The target is endoribonuclease YbeY from the Terrabacteria group: MNHLIRVTTEVELAHEDEVRDLITRCAQQVLASEGIDFDAFIDVTIVDGETIRQMNAEYRDKDAVTDVLSFPMYDFYNGEAQEELEYDPEIDKVMLGDMILNYDRAVEQAADFGHSPERECGFLTVHSVLHLLGYDHEREEDDRKLMRGKEEENLTALGLVRA

The starting nanobody, numbered sequentially rather than by an antibody scheme: EVQLVESGGGLVQPGGSLTLSCAASGFTPDPYYMAWYRQAPGKKRELVAGVDDDGITNYMDSVKGRFTISRDNAKNSVYLQMNSLRAEDTAVYYCAAVFYYYGLEEYWGQGTLVTVSS

Backbone model:
Amino acid sequence: MNHLIRVTTEVELAHEDEVRDLITRCAQQVLASEGIDFDAFIDVTIVDGETIRQMNAEYRDKDAVTDVLSFPMYDFYNGEAQEELEYDPEIDKVMLGDMILNYDRAVEQAADFGHSPERECGFLTVHSVLHLLGYDHEREEDDRKLMRGKEEENLTALGLVRA
Amino acid sequence: EVQLVESGGGLVQPGGSLTLSCAASGFTPDPYYMAWYRQAPGKKRELVAGVDDDGITNYMDSVKGRFTISRDNAKNSVYLQMNSLRAEDTAVYYCAAVFYYYGLEEYWGQGTLVTVSS
């Protein structure tokens, strides 16, 4: 598979190349683990807290800073497409959706949770890509447990475990 | 709307014990993480103890071995057993619950005062 994970930064980051590599590796891990057999495109944008707050308010009706937002392009259910997927002729890939990341917030909450920044950024990336693939914590208990299990399985495969 | 209500604070002598309780209401999925924070006058709020949805705990160094966090997912509640209390444990203690939907959502209680004094 030849996936494209595009990472655009709208803020200044320490260790930007390392952060880009981490996000790319984590997204590709989930796509591989889910058995994606088409060339996927995921558009990742790293923004500041005010930008993500405005997006959270506009699209989620939550006027609050958050760490990540996910915007699926297609209707998936637990990893299975529910509609026909189309290749974008300009990039020759299937657009799965957007991930909007507040990396500064991820670093802050990593400290609170007792996680490394790498573990936390990896978790948010894995979490977001699973949402693009139709996993959801809010539906039924079985769906919640399934998504939670996949989150930790992928993080374990990446070597990004909790303490 | 999720609401967190703390209880169990009060005045206690050095070396004493207290149990703090925090109950969540508003019918939410199980929190990803629940925690106790504290804030002494003139100090920043600091994490005291936390517990994730697998029961994995973390503690600040100064409370390890003295405090124990536990959670009851059936009741959406978290508890902090505080033993061997010291004057420096005096603070307002806050319960926090963290949920993940498409991103992190945090909810905070209003706090309960713990005073350790003879």

All structures and binding outcomes here come from computation, not from experiment.

Round 1 makes the replacement Y102P in CDR3, and predicted affinity is far lower. The tyrosine rests against target R60 and H131, whereas the proline variant cannot be placed reliably on the target. Proline removes the aromatic ring and restricts the backbone, and either could be responsible. The starting design remains the incumbent.

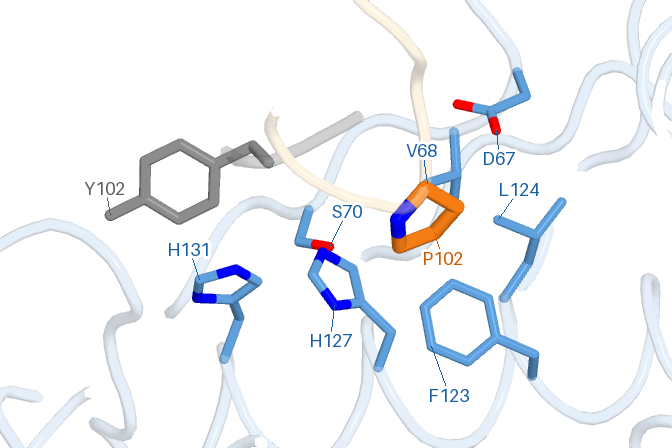
Y102P overlaid on the earlier pose near target S70, H127 and H131, with the old side chain gray, the new one orange and target residues blue. Each close-up shows one of several predicted models, with close polar atoms joined by dashes; the text counts only contacts that most of the models share.

Round 2 tries Y100R, also in CDR3, which comes out ahead in the prediction. The tyrosine hydrogen-bonds to target D67, Q109 and E120. Arginine forms salt bridges with D67 and E120, lies against F113 and F123, and keeps the backbone hydrogen bond to H137. A long chain with a positive tip probably suits this partly aromatic, partly acidic pocket. Y100R is carried forward.

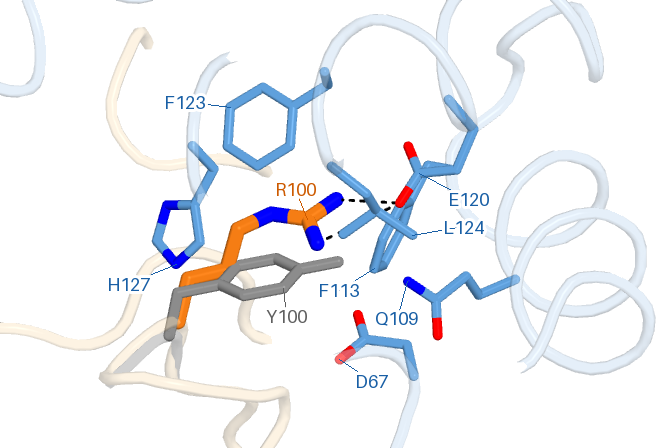
Y100R among target D67, F113, E120 and F123.

In round 3, R100F is expected to hurt badly. Phenylalanine touches target F113, F123 and L124 and retains the backbone bond to H137, but offers nothing to D67 or E120. Filling the pocket is apparently insufficient when its carboxylates lack a polar partner.

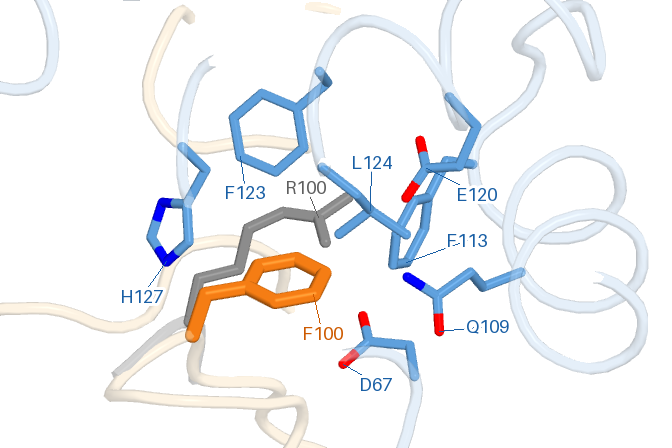
R100F with target D67, E120, F123 and L124.

Round 4 combines Y102A+G103N in CDR3 and comes out behind in the prediction. Alanine only grazes target H131, where the ring used to sit, while asparagine adds a hydrogen bond to target T66. Binder R100 also loses its backbone bond to target H137. The cost could come from either replacement.

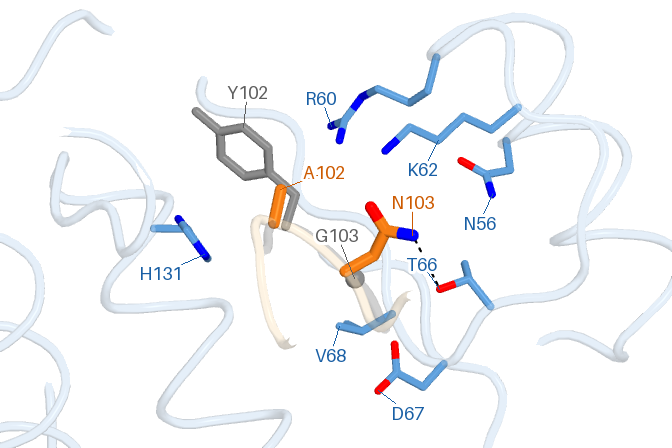
Y102A+G103N beside target R60, T66 and H131.

With R100T+Y101D in round 5, predicted affinity is much lower. Threonine contacts target F123 and H137 but gives up the salt bridges to D67 and E120. The new aspartate pairs with target K62, yet sits close to the like-charged E138. Lost charge pairing and added repulsion may both contribute.

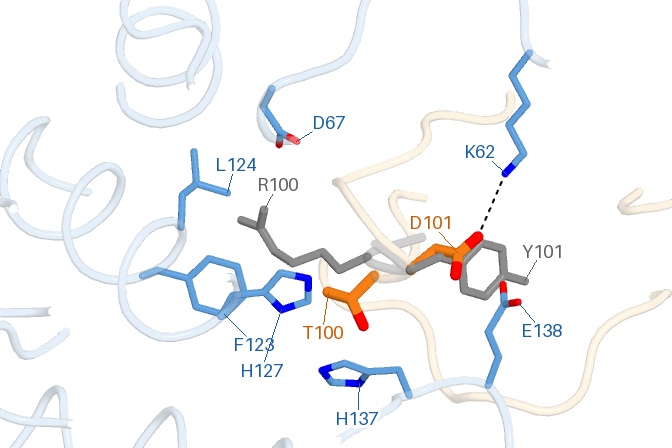
R100T+Y101D with target K62, D67, H137 and E138.

Round 6 brings D54W+R100L, a pair expected to hurt. In CDR2, tryptophan trades salt bridges with target R148 and R162 for contact with E152. Leucine meets target F123, H127 and H137 but cannot pair with the pocket's acids. Both sites lose ionic contacts, so neither can be blamed alone.

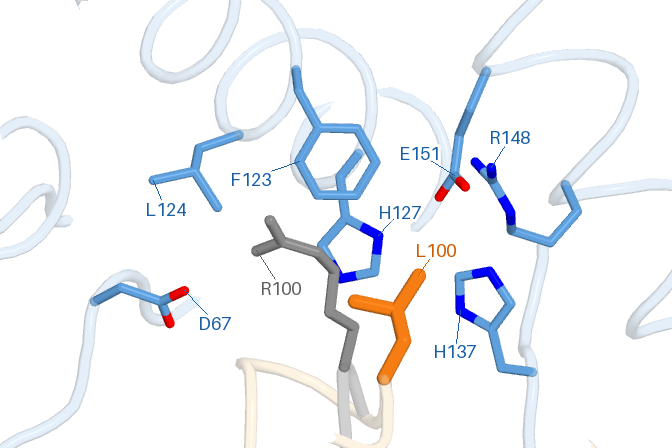
R100L near target D67, F123, H127 and H137.

Round 7 moves to CDR1 with Y33I, which falls far behind in the prediction. Isoleucine still touches target F113, but the hydrogen bond to the backbone of D112 is gone. Binder Y37 also loses its bond to D112, and binder R100 its contact with F113. A branched side chain may fit poorly where a flat ring sat, disturbing its neighbours.

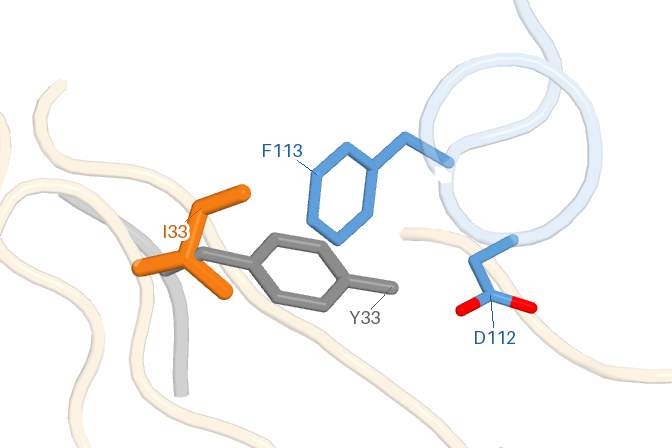
Y33I beside target D112 and F113.

For P29Y+Y102D in round 8, predicted affinity is higher. In CDR1, proline touches only target R144, while tyrosine extends across E138, E140 and E141 too and hydrogen-bonds to the E141 backbone. In CDR3, aspartate exchanges contact with target H131 for a salt bridge to R60, hydrogen bonds to S70, contact with L69 and a backbone bond to H127. Either site could explain the gain, and both replacements join the incumbent.

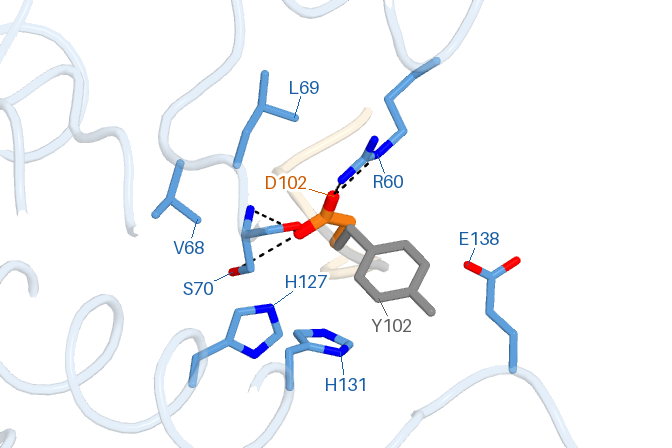
Y102D among target R60, L69, S70 and H127.

Round 9 tests D102S, and it comes out behind in the prediction. Serine keeps the backbone bond to target H127 and touches H131, but loses R60 and S70. This suggests that the carboxylate itself matters, beyond simply having a smaller residue than tyrosine here.

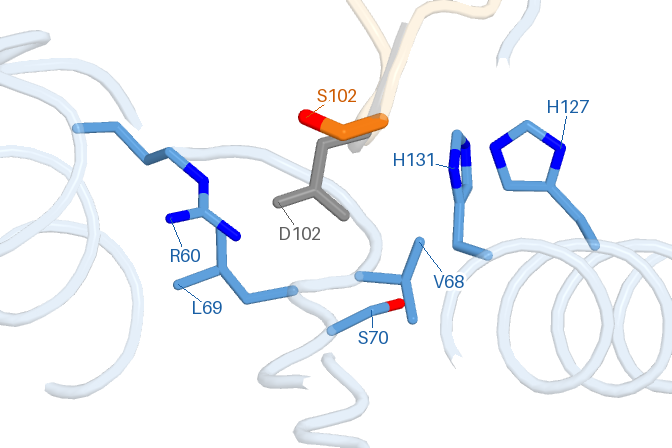
D102S with target R60, S70, H127 and H131.

Round 10 pairs Y29D+E106W, and predicted affinity is far lower. Aspartate swaps the tyrosine's broad contact for a salt bridge with target R144, bringing negative charge toward a glutamate-rich stretch. Tryptophan, late in CDR3, abandons the salt bridge with target R105 and leans on F113. Their separate costs are unresolved.

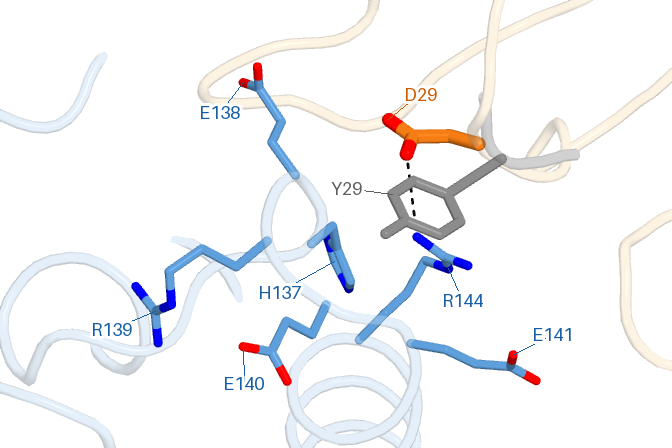
Y29D near target E138, E140, E141 and R144.

D54Q, in round 11, leaves the prediction about level. Glutamine gives up the salt bridge with target R162 and touches E152, while binder I56 comes into contact with R162. That bridge seems dispensable, perhaps because other CDR2 aspartates lie nearby. The incumbent keeps D54.

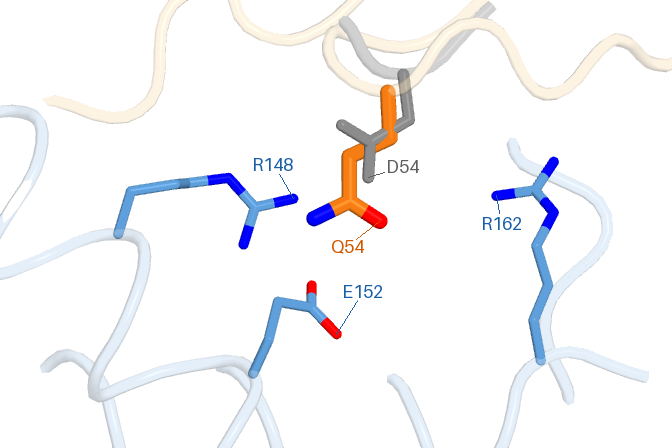
D54Q with target R148, E152 and R162.

In round 12, the CDR3 replacement L104Y is expected to hurt. Leucine sits against target D67 and F113. Tyrosine preserves the backbone bonds to target T66 and D67 and adds hydrogen bonds to R105 and the V65 backbone, but leaves F113. The contacts do not readily explain the loss, although new polar bonds may barely repay the cost of displacing water.

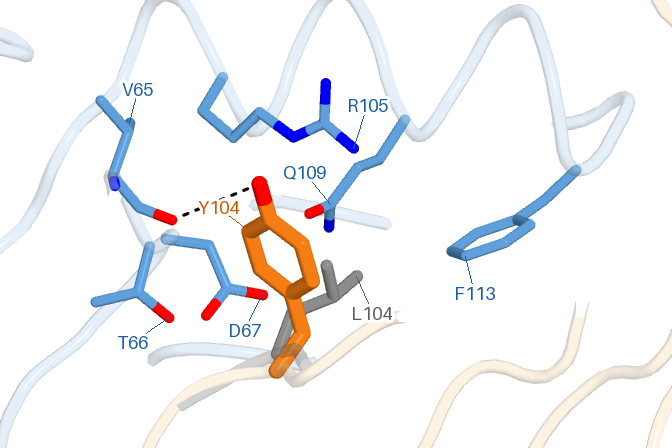
L104Y among target V65, D67, R105 and F113.

Round 13 introduces E106Y, with predicted affinity essentially unchanged. Tyrosine replaces the salt bridge to target R105 with a hydrogen bond and close contact, apparently a fair exchange. Elsewhere, binder R100 loses its bridge to target E120 but gains contact with H127, so that bridge may not be essential on its own. E106 stays.

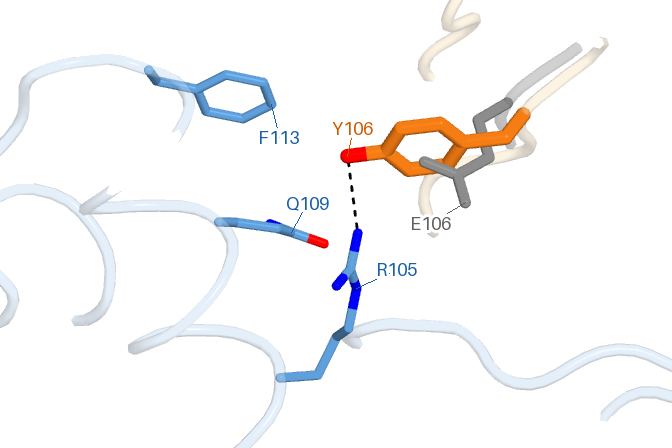
E106Y beside target R105, Q109 and F113.

Round 14 makes R100Y+Y101G and roughly ties the incumbent in the prediction. Tyrosine hydrogen-bonds to target D67 and Q109 in place of arginine's salt bridges. Glycine keeps the backbone bond to target H127 but loses H131 and E138. Since arginine was favored over tyrosine earlier, something may compensate, possibly a new salt bridge from binder D30 to target R144. Neither replacement is kept.

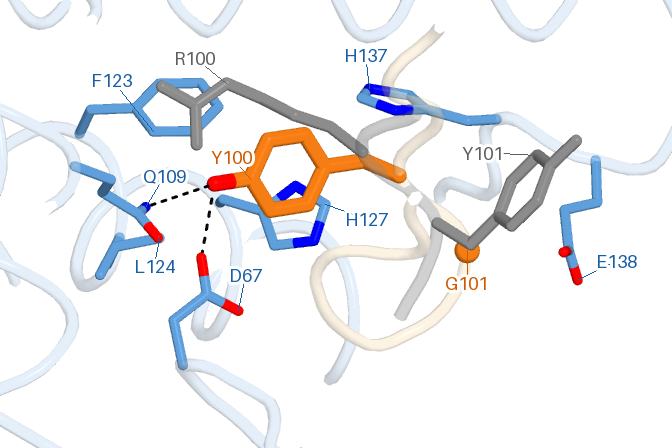
R100Y+Y101G with target D67, Q109, H127 and E138.

In round 15, Y29G makes little difference to predicted affinity. Glycine loses the ring's contacts and merely brushes target H137 and R144, while binder D30 again pairs with R144. The tyrosine's broad footprint thus seems replaceable, pointing to Y102D as the likelier source of the gain in round 8. The incumbent retains Y29.

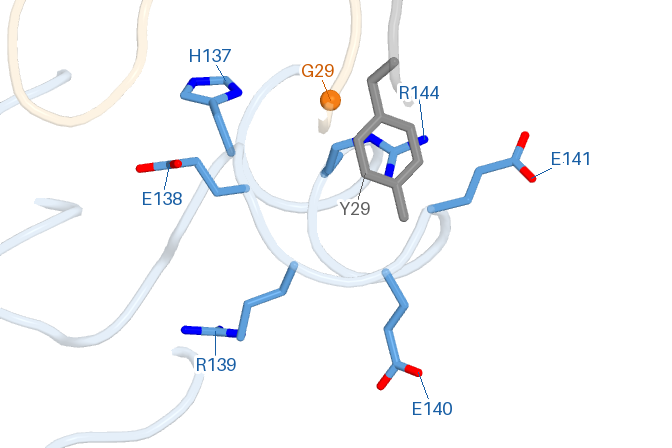
Y29G near target H137, E138, E141 and R144.

Round 16 tries Y33F, and predicted affinity is higher. The ring stays against target F113 without the hydroxyl's bond to the D112 backbone, and binder N58 gains a hydrogen bond to the backbone of target A111. Isoleucine lost the same hydroxyl bond and fared very differently, so the aromatic ring is probably what counts. Y33F enters the incumbent.

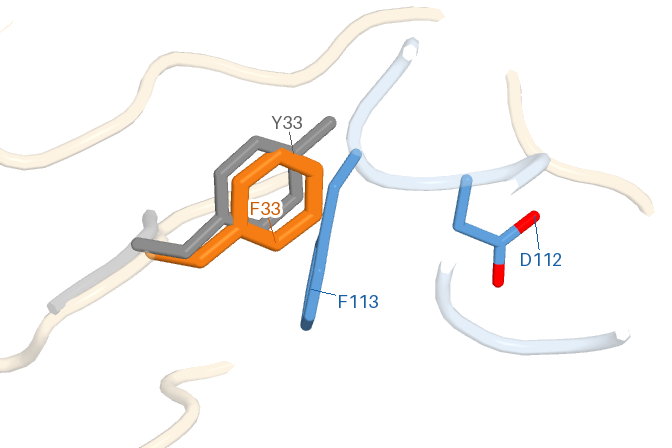
Y33F beside target D112 and F113.

Round 17 combines R100Y+D102R, which comes out far behind in the prediction. Tyrosine restores its hydrogen bonds to target D67, Q109 and E120 at the expense of the E120 salt bridge. Arginine at 102 touches target H131, loses R60, S70 and H127, and reverses the charge that complemented R60. That reversal is the likelier culprit, though it is not tested alone.

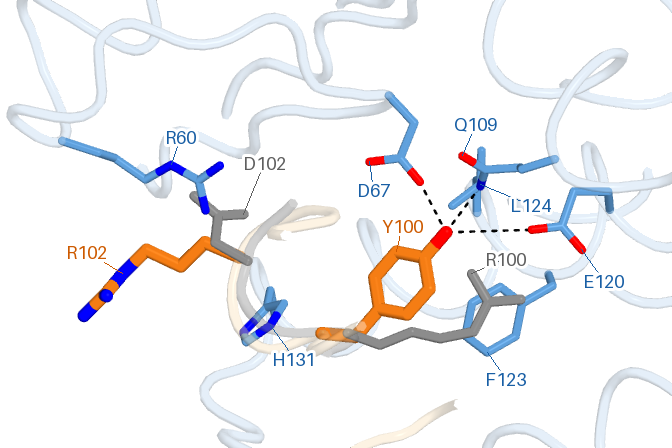
R100Y+D102R among target R60, D67, E120 and H131.

The best design overall is the incumbent from round 16, P29Y+Y33F+Y100R+Y102D, with a confidently modelled interface and far higher predicted affinity than the start: EVQLVESGGGLVQPGGSLTLSCAASGFTYDPYFMAWYRQAPGKKRELVAGVDDDGITNYMDSVKGRFTISRDNAKNSVYLQMNSLRAEDTAVYYCAAVFRYDGLEEYWGQGTLVTVSS

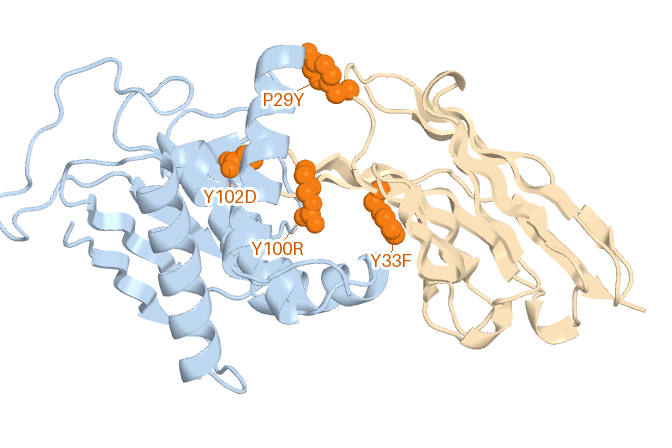
The final complex, with the target pale blue, the binder pale orange and the side chains that differ from the start as orange spheres.

Against this target, the predictions favor a CDR3 that matches the local charges. Binder position 100 does best with arginine, reaching past target F113 and F123 toward E120 and D67, with tyrosine a workable alternative. Position 102 favors aspartate facing target R60 and S70. Leucine is preferred to tyrosine at 104, where the backbone bonds to target T66 and D67. In CDR1, position 33 favors phenylalanine against target F113, while framework Y37 and L47 meet the neighbouring target D112.

Binder positions 29, 54 and 106 look more forgiving, accepting glycine, glutamine and tyrosine respectively as single replacements. The predictions argue against a purely hydrophobic side chain at 100, proline, serine and probably a positive charge at 102, and isoleucine in place of the ring at 33.